# Mutating a nanobody against Rhodobacterales avidin

Target, avidin from Rhodobacterales (possibly one domain of it): MKRHCLISALFYAFSAGGGIAGTTWDQAGTGTGISTSSVTEIADGHMVMQISSSYDNMEMADAGHPMNGASGPCFGAVEIASGSVGGGGICVFTSSTGDKVVLHWTAEAMDPSGALTGSWKLTGGTGHWSDAEGGGGFSSLTDPETGKFVNTITSSVTLP

Starting nanobody, numbered sequentially along the chain: QVQLQESGGGLVQAGGSLRLSCAASGRTSSLKAMGWFRQAPGKEREFVAAVRLSDGSTYYADSVKGRFTISRDNAKNTVFLQMNSLKPEDTAVYYCAGAGIYPGFAQEGFIRYWGKGTQVTVSS

Predicted structure:
């Protein structure tokens, strides 16, 4: 038995108005693009990474997901110390319908490959996204020679 | 300052085994992770294996999983690389590596200390 109320209704790009109270989209996705970083070593075992990423595409498991086809920049910083990984940032995506989508992400861990993992939450946007709610997890790995990244995400998003 | 000294390299036939050692000396309390990289002639240096010194967690490159095992002896500030089922493509100079962090260890830019390397040659 699931503890969450999930609405399985499909939400289309245009609204005819009235009658539908929020559609929840709960599925995985993959973001790709180019990331650059600047690393400052504070002390032995302590560094800060400034990260700037440009998403070329967000591919969701369900092509009807409202984030499917989104693109745009993400920015942030990650602090790595011997016992912890922390920090975060903001992404400003443009959806496939041209709306802005704002989310905050938080870094929680990094494995030896350099894959950064953490969580994200929506904080606003335009159009249907202005009151959107949701969040999820992420795992992002950047090739240090090319800057190409793959970010695997989980997503639960509700549009009003 | 940390000094890393590798030993145990040599010539071995394909299918054979070899065990590398790396002893750390100096300011070893600053080390949180140790591991191995290797460089074949004409190729970029690549990650092989890492161990977190606090709890013994390990991480391996895909090319060596199941054949190589990294382990540690914290009392002696030493890590080991047991290399089994060796192949000619494992021929390389093997470098001990050390860092003050375990996250990102497989990326060369996170490594603070390097050994001088030990040659491993696998003949067919």
């Amino acid at each position: 038995m699931k503890r969450h109320c999930l609405i399985s209704a499909l939400f289309y790009a245009f609204s005819a108005g009235g009658g539908i109270a929020g559609t929840t989209w709960d599925q995985a996705g993959t973001g790709t693009g180019i990331s650059t970083s600047s690393v400052t070593e504070i002390a032995d075992g302590h560094m800060v990474m400034q990260i700037s990423s440009s998403y070329d595409n967000m591919e969701m498991a369900d092509a009807g997901h409202p984030m499917n086809g989104a693109s745009g920049p993400c920015f942030g910083a990650v602090e790595i110390a011997s016992g912890s990984v922390g920090g975060g940032g903001i992404c400003v995506f443009t959806s496939s319908t041209g709306d802005k989508v704002v989310l905050h992400w938080t870094a929680e861990a990094m494995d030896p490959s350099g894959a950064l993992t953490g969580s994200w939450k929506l904080t606003g946007g335009t159009g249907h996204w202005s009151d959107a709610e949701g969040g999820g997890g992420f795992s992002s790995l950047t090739d240090p020679e090319t800057g190409k990244f793959v970010n695997t995400i989980t997503s639960s998003v509700t549009l009003p | 300052q940390v000094q890393l000294q590798e030993s145990g390299g040599g010539l071995v036939q394909a299918g054979g085994s070899l065990r590398l050692s790396c002893a750390a000396s100096g300011r070893t309390s600053s080390l949180k992770a140790m591991g191995w990289f290797r460089q074949a002639p004409g190729k970029e240096r690549e990650f092989v294996a890492a161990v977190r010194l606090s709890d013994g967690s390990t991480y391996y490159a895909d090319s060596v999983k199941g054949r190589f095992t990294i382990s540690r002896d914290n009392a002696k500030n030493t890590v080991f690389l047991q290399m089994n089922s060796l192949k000619p493509e494992d021929t390389a100079v093997y470098y001990c590596a050390g860092a003050g962090i375990y996250p990102g260890f497989a990326q060369e830019g996170f490594i603070r200390y390097w050994g001088k390397g030990t040659q491993v040659t696998v003949s067919s």

All structures and outcomes here were predicted by computation, not measured in an assay.

## Gly100 to Pro and Gly104 to Asn

The first variant replaced two glycines in the binder's CDR3 loop. Gly100 had grazed target Asp44, Gly45 and Ser82, while Gly104 had shared a backbone hydrogen bond with target Asp111.

The double substitution reduced predicted affinity, and the starting nanobody remained the parent sequence, the best design so far. No reliable binding pose emerged. The loop may have lost needed flexibility, but neither mutation could be blamed alone.

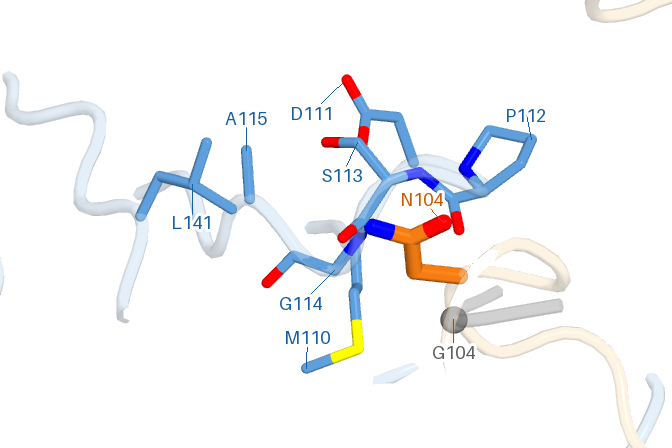
Gly104 to Asn, laid onto the parent's pose near target Met110 to Ala115, with the old side chain gray, the new one orange and target residues blue. Here and below, any dashes link polar atoms that lie close in one sampled model; only those that persist from model to model count as bonds in the text.

## Ser30 to Met

Binder Ser30, in CDR1, had only brushed target Asp44. The methionine variant was predicted to perform on par with the parent sequence and was not kept.

Met30 rested against Asp44, but binder Gln107 lost contact with target Pro144, so the two changes may have offset each other.

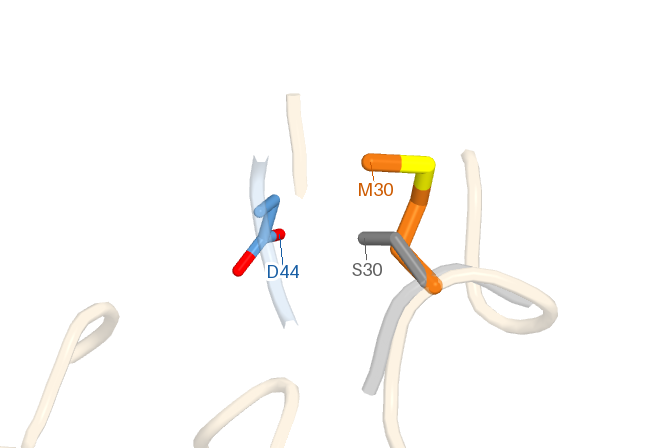
Ser30 to Met beside target Asp44.

## Tyr59 to Ser and Arg112 to Asn

In the binder, Tyr59 of CDR2 had lain against target Pro112 and Ser113, and Arg112 of CDR3 had formed salt bridges with target Glu41 and Asp44. When both mutations were applied, predicted binding went down, and the pair was discarded.

The variant could not be placed with confidence. Losing either the aromatic surface or the positive charge could have been responsible.

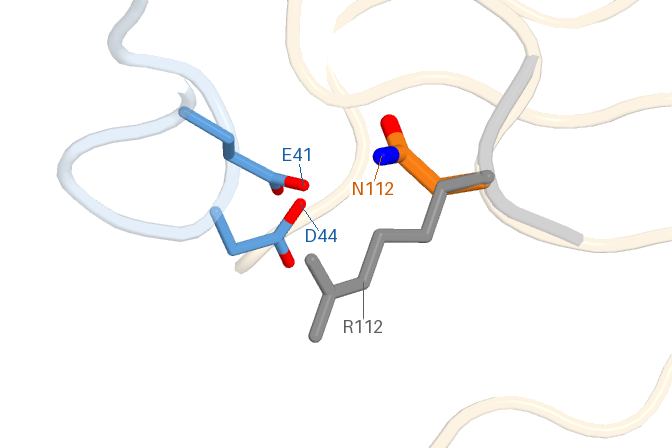
Arg112 to Asn, laid onto the parent's pose beside target Glu41 and Asp44.

## Arg112 to Lys

Binder Arg112, the partner of target Glu41 and Asp44, was next changed alone. The variant was modelled to bind more strongly than the parent sequence, and Lys112 was carried forward.

Lysine preserved the positive charge and the salt bridges to this acidic patch. The contacts did not explain its advantage over arginine.

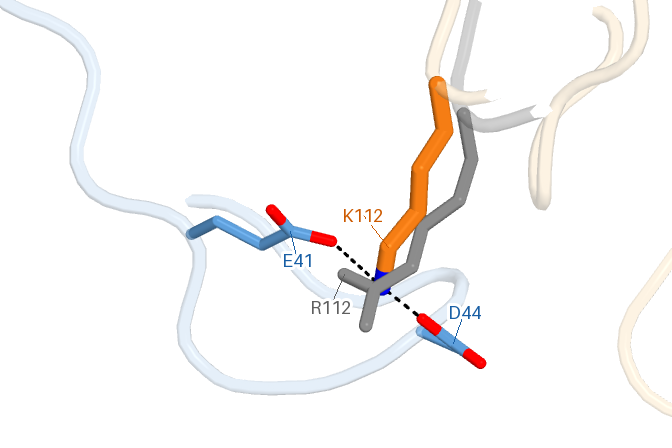
Arg112 to Lys with target Glu41 and Asp44.

## Ser30 to Arg and Tyr102 to Phe

In the new parent sequence, Ser30 had touched target Asp44, and Tyr102 of CDR3 had leaned on target Pro112. After both mutations, the binder showed parity in predicted affinity, and neither was retained.

Arg30 added a salt bridge to Asp44, and Phe102 kept the proline contact. Unless opposing effects cancelled, neither the extra charge nor the tyrosine hydroxyl seemed to matter much.

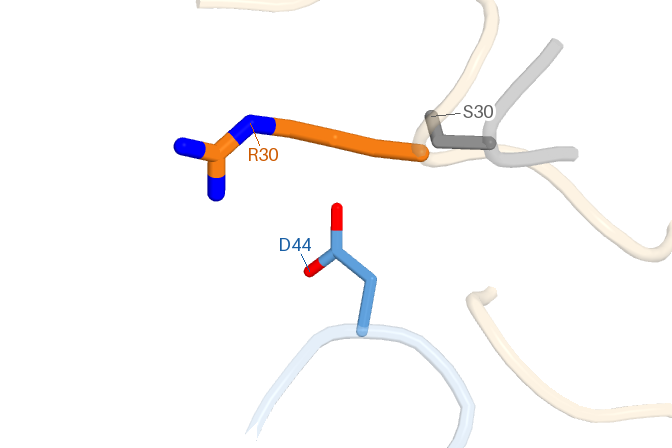
Ser30 to Arg beside target Asp44.

## Gly104 to Leu

Binder Gly104 had made backbone hydrogen bonds with target Asp111 and Pro112. The leucine variant showed better predicted binding and became the parent sequence.

Leu104 kept those bonds and settled against target Met110 and Gly114, while binder Phe105 and Ala106 gained packing against target Pro112. The side chain probably covered nonpolar surface that glycine had left open.

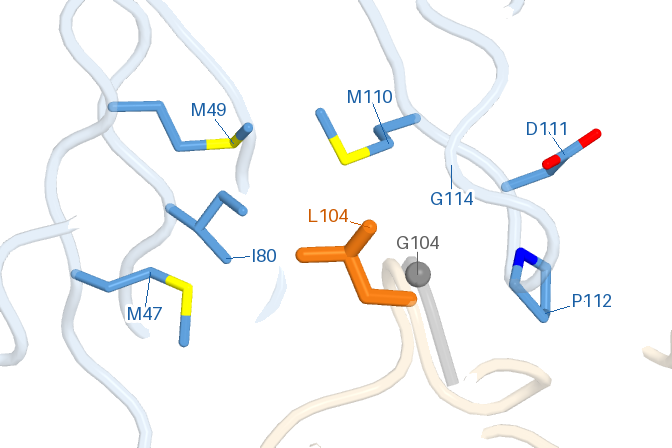
Gly104 to Leu among target Met47, Ile80, Met110, Asp111, Pro112 and Gly114.

## Pro103 to Ala

Binder Pro103, in CDR3, had sat against target Ile80 and Met110. The alanine substitution was neutral with respect to predicted affinity, so proline stayed.

Ala103 reached the same residues, suggesting that a small nonpolar side chain sufficed without the rigid ring.

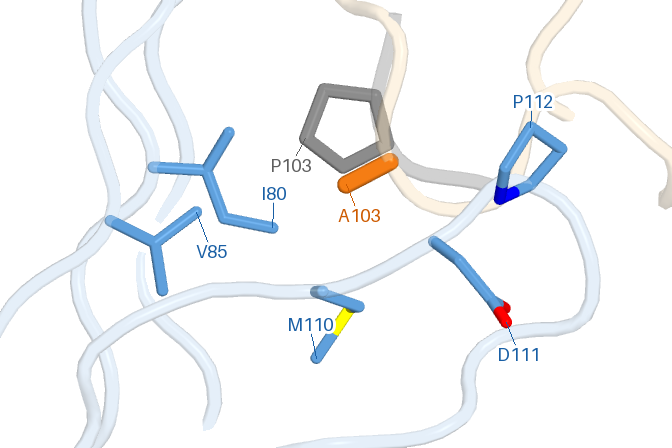
Pro103 to Ala near target Ile80, Val85 and Met110.

## Gln107 to Asn

Binder Gln107, in CDR3, had hydrogen-bonded to the backbone of target Ser113 and touched target Pro144. The asparagine variant was predicted to perform far worse than the parent sequence and was dropped.

No dependable pose was found. Asparagine carries the same amide on a side chain one carbon shorter, which may have left Ser113 out of reach.

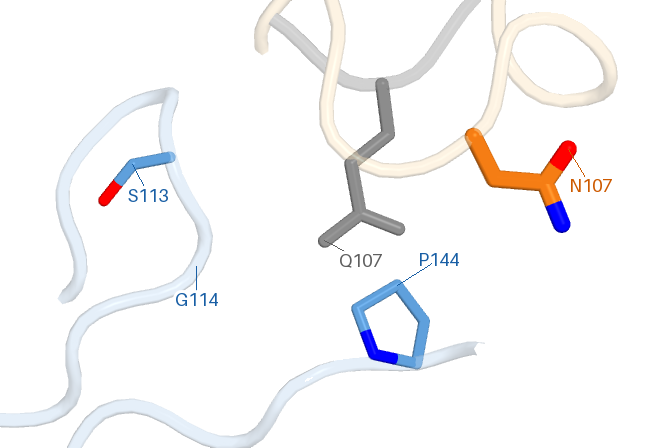
Gln107 to Asn, laid onto the parent's pose near target Ser113, Gly114 and Pro144.

## Gly100 to Arg

Binder Gly100 had made only glancing contact with target Asp44 and Gly45. When arginine was introduced, computed binding went down, and glycine was retained.

Arg100 lay against Asp44 and formed a salt bridge with it, so the contacts did not account for the loss. Together with the earlier proline variant, this suggested that the loop needed glycine's small size or backbone freedom here.

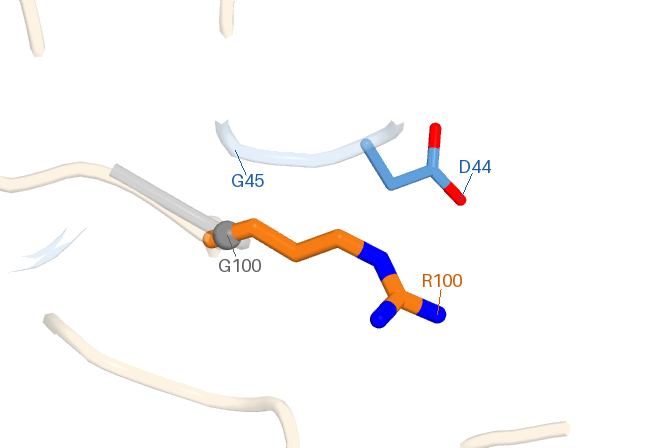
Gly100 to Arg beside target Asp44 and Gly45.

## Tyr102 to His and Leu104 to Ile

Binder Tyr102 had contacted target Pro112. Binder Leu104 had touched target Met110 and Gly114, with backbone hydrogen bonds to target Asp111 and Pro112. The variant was expected to bind far less strongly than the parent sequence and was set aside.

Its placement was uncertain. A smaller, more polar ring at 102 or branching near the backbone at 104 could have disturbed the fit, but this variant did not separate them.

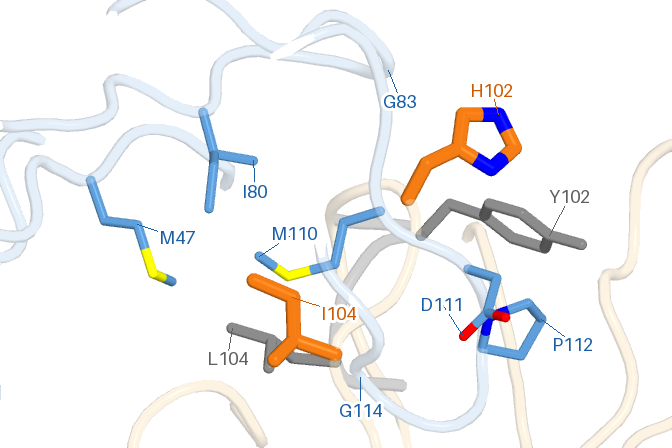
Tyr102 to His and Leu104 to Ile near target Met47, Ile80, Met110 and Pro112.

## Pro103 to Asp and Leu104 to Pro

Binder Pro103 had rested on target Ile80 and Met110, next to Leu104 and its backbone bonds to target Asp111 and Pro112. After these mutations, the binder showed a large loss in predicted affinity, and the parent sequence stood.

The complex could not be modelled reliably. Aspartate would bring charge to a nonpolar patch, and proline lacks a backbone hydrogen to donate. Either could have contributed.

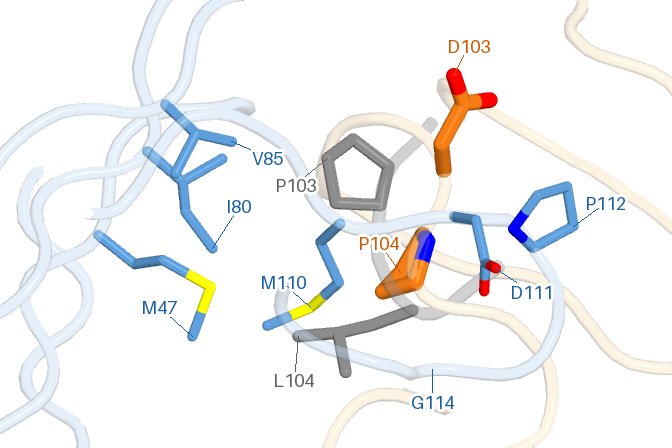
Pro103 to Asp and Leu104 to Pro near target Ile80, Met110, Asp111 and Pro112.

## Ile101 to Met and Pro103 to Ala

In the binder's CDR3, Ile101 had touched target Gly45, and Pro103 had contacted target Ile80 and Met110. The variant showed better predicted binding, and both mutations entered the parent sequence.

Met101 reached target Met47 and Ile80 as well as Gly45, while Ala103 kept proline's contacts. Target Asp44 gained a hydrogen bond from the binder's Gly100 backbone and packing from its Lys112, although binder Leu104 lost its backbone bond to target Pro112. Because Ala103 alone had been neutral, the longer, flexible methionine probably supplied the gain, perhaps helped by the alanine.

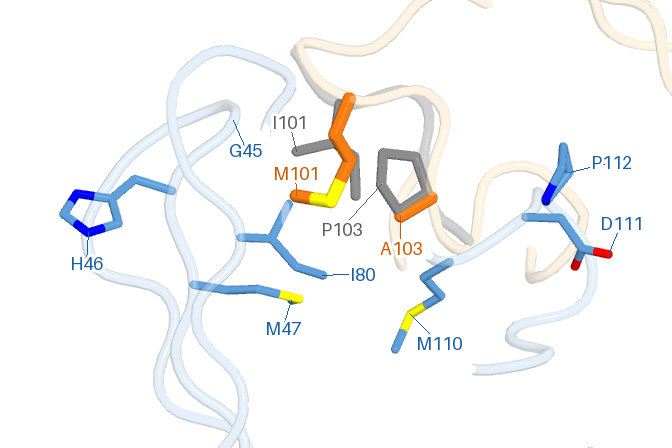
Ile101 to Met and Pro103 to Ala near target Gly45, Met47, Ile80 and Met110.

## Ala99 to Val

Binder Ala99, early in CDR3, had made no consistent contact with the target. The valine substitution greatly reduced predicted affinity and was rejected.

No trustworthy pose emerged to explain the loss. The bulkier side chain may have distorted the base of the loop, displacing residues that did meet the target.

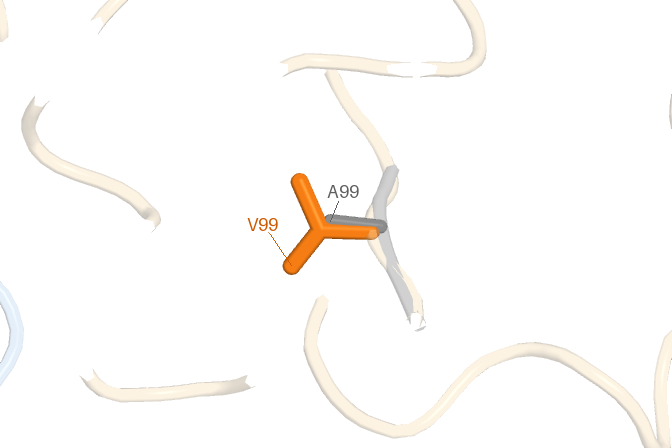
Ala99 to Val, laid onto the parent's pose, with no target residue close enough to draw.

## Leu104 to Ile

Binder Leu104 had by now nestled against target Met47, Met110 and Gly114, with a backbone bond to target Asp111. The isoleucine variant was predicted to perform worse than the parent sequence, so leucine stayed.

Ile104 kept the bond and the methionine contacts but lost Gly114. Since the two side chains are isomers, shape probably made the difference.

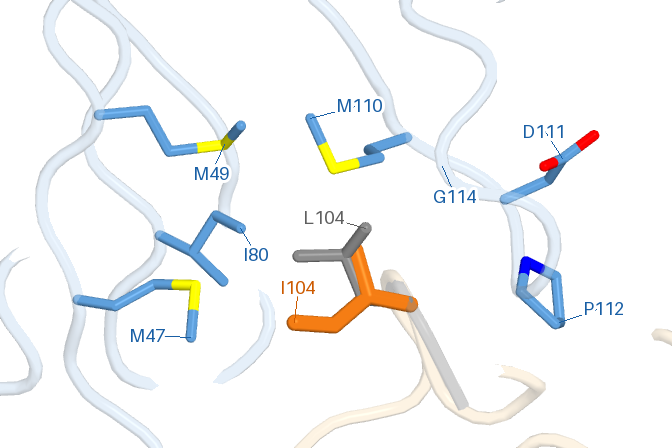
Leu104 to Ile among target Met47, Met110, Asp111 and Gly114.

## Tyr59 to Trp and Ala103 to Asp

Binder Tyr59 had lain against target Pro112 and Ser113, and binder Ala103 against target Ile80 and Met110. With both mutations applied, predicted binding went down, and neither was adopted.

Trp59 additionally reached target Asp111, Asp103 kept alanine's neighbours, and binder Phe105 lost its packing against target Pro112. A carboxylate beside nonpolar residues was a plausible cost, though Asp103 was never tested alone and the larger tryptophan could also have interfered.

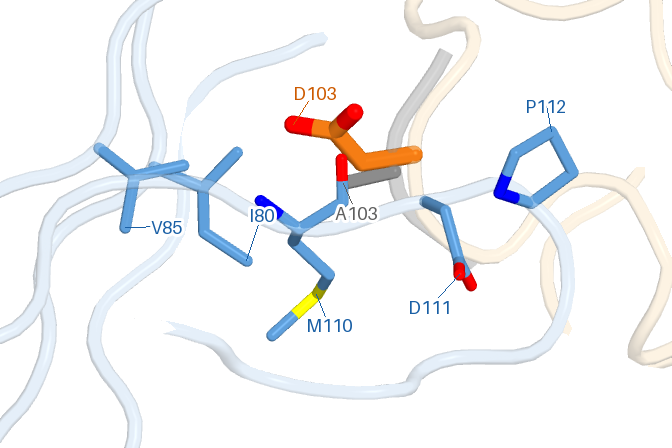
Ala103 to Asp near target Ile80, Val85 and Met110.

## Ile101 to Met, Pro103 to Ala, Gly104 to Leu and Arg112 to Lys together

The best design overall carried these four mutations: QVQLQESGGGLVQAGGSLRLSCAASGRTSSLKAMGWFRQAPGKEREFVAAVRLSDGSTYYADSVKGRFTISRDNAKNTVFLQMNSLKPEDTAVYYCAGAGMYALFAQEGFIKYWGKGTQVTVSS

It was predicted to bind far better than the starting nanobody, with moderate confidence in the modelled interface.

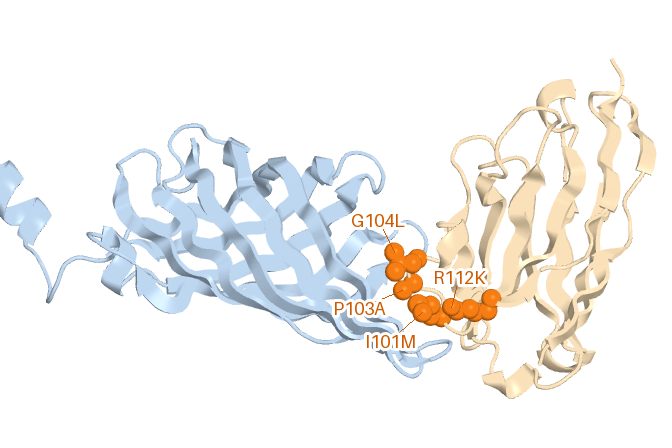
The whole final complex, with the target pale blue, the binder pale orange and the side chains that differ from the start as orange spheres.

The predictions favored a binder whose CDR3 covered the target's nonpolar Met47, Ile80 and Met110 with a flexible methionine at 101, a small nonpolar residue at 103 and leucine at 104, alongside Phe110. At the target's acidic Glu41 and Asp44, they favored a positive side chain at binder position 112, with lysine ahead of arginine. Along target Asp111 to Ser113, the preferred designs kept backbone hydrogen bonds from binder residues 104 to 106, aromatic rings at 59 and 102, and the full length of Gln107.

The predictions argued against enlarging binder Ala99 or Gly100, shortening Gln107 or placing isoleucine at 104. Less certainly, since they were tried only alongside other mutations, aspartate at 103 and proline at 100 or 104 were also disfavored. Variants that added a salt bridge to target Asp44 brought no predicted gain, whereas well-shaped nonpolar packing did.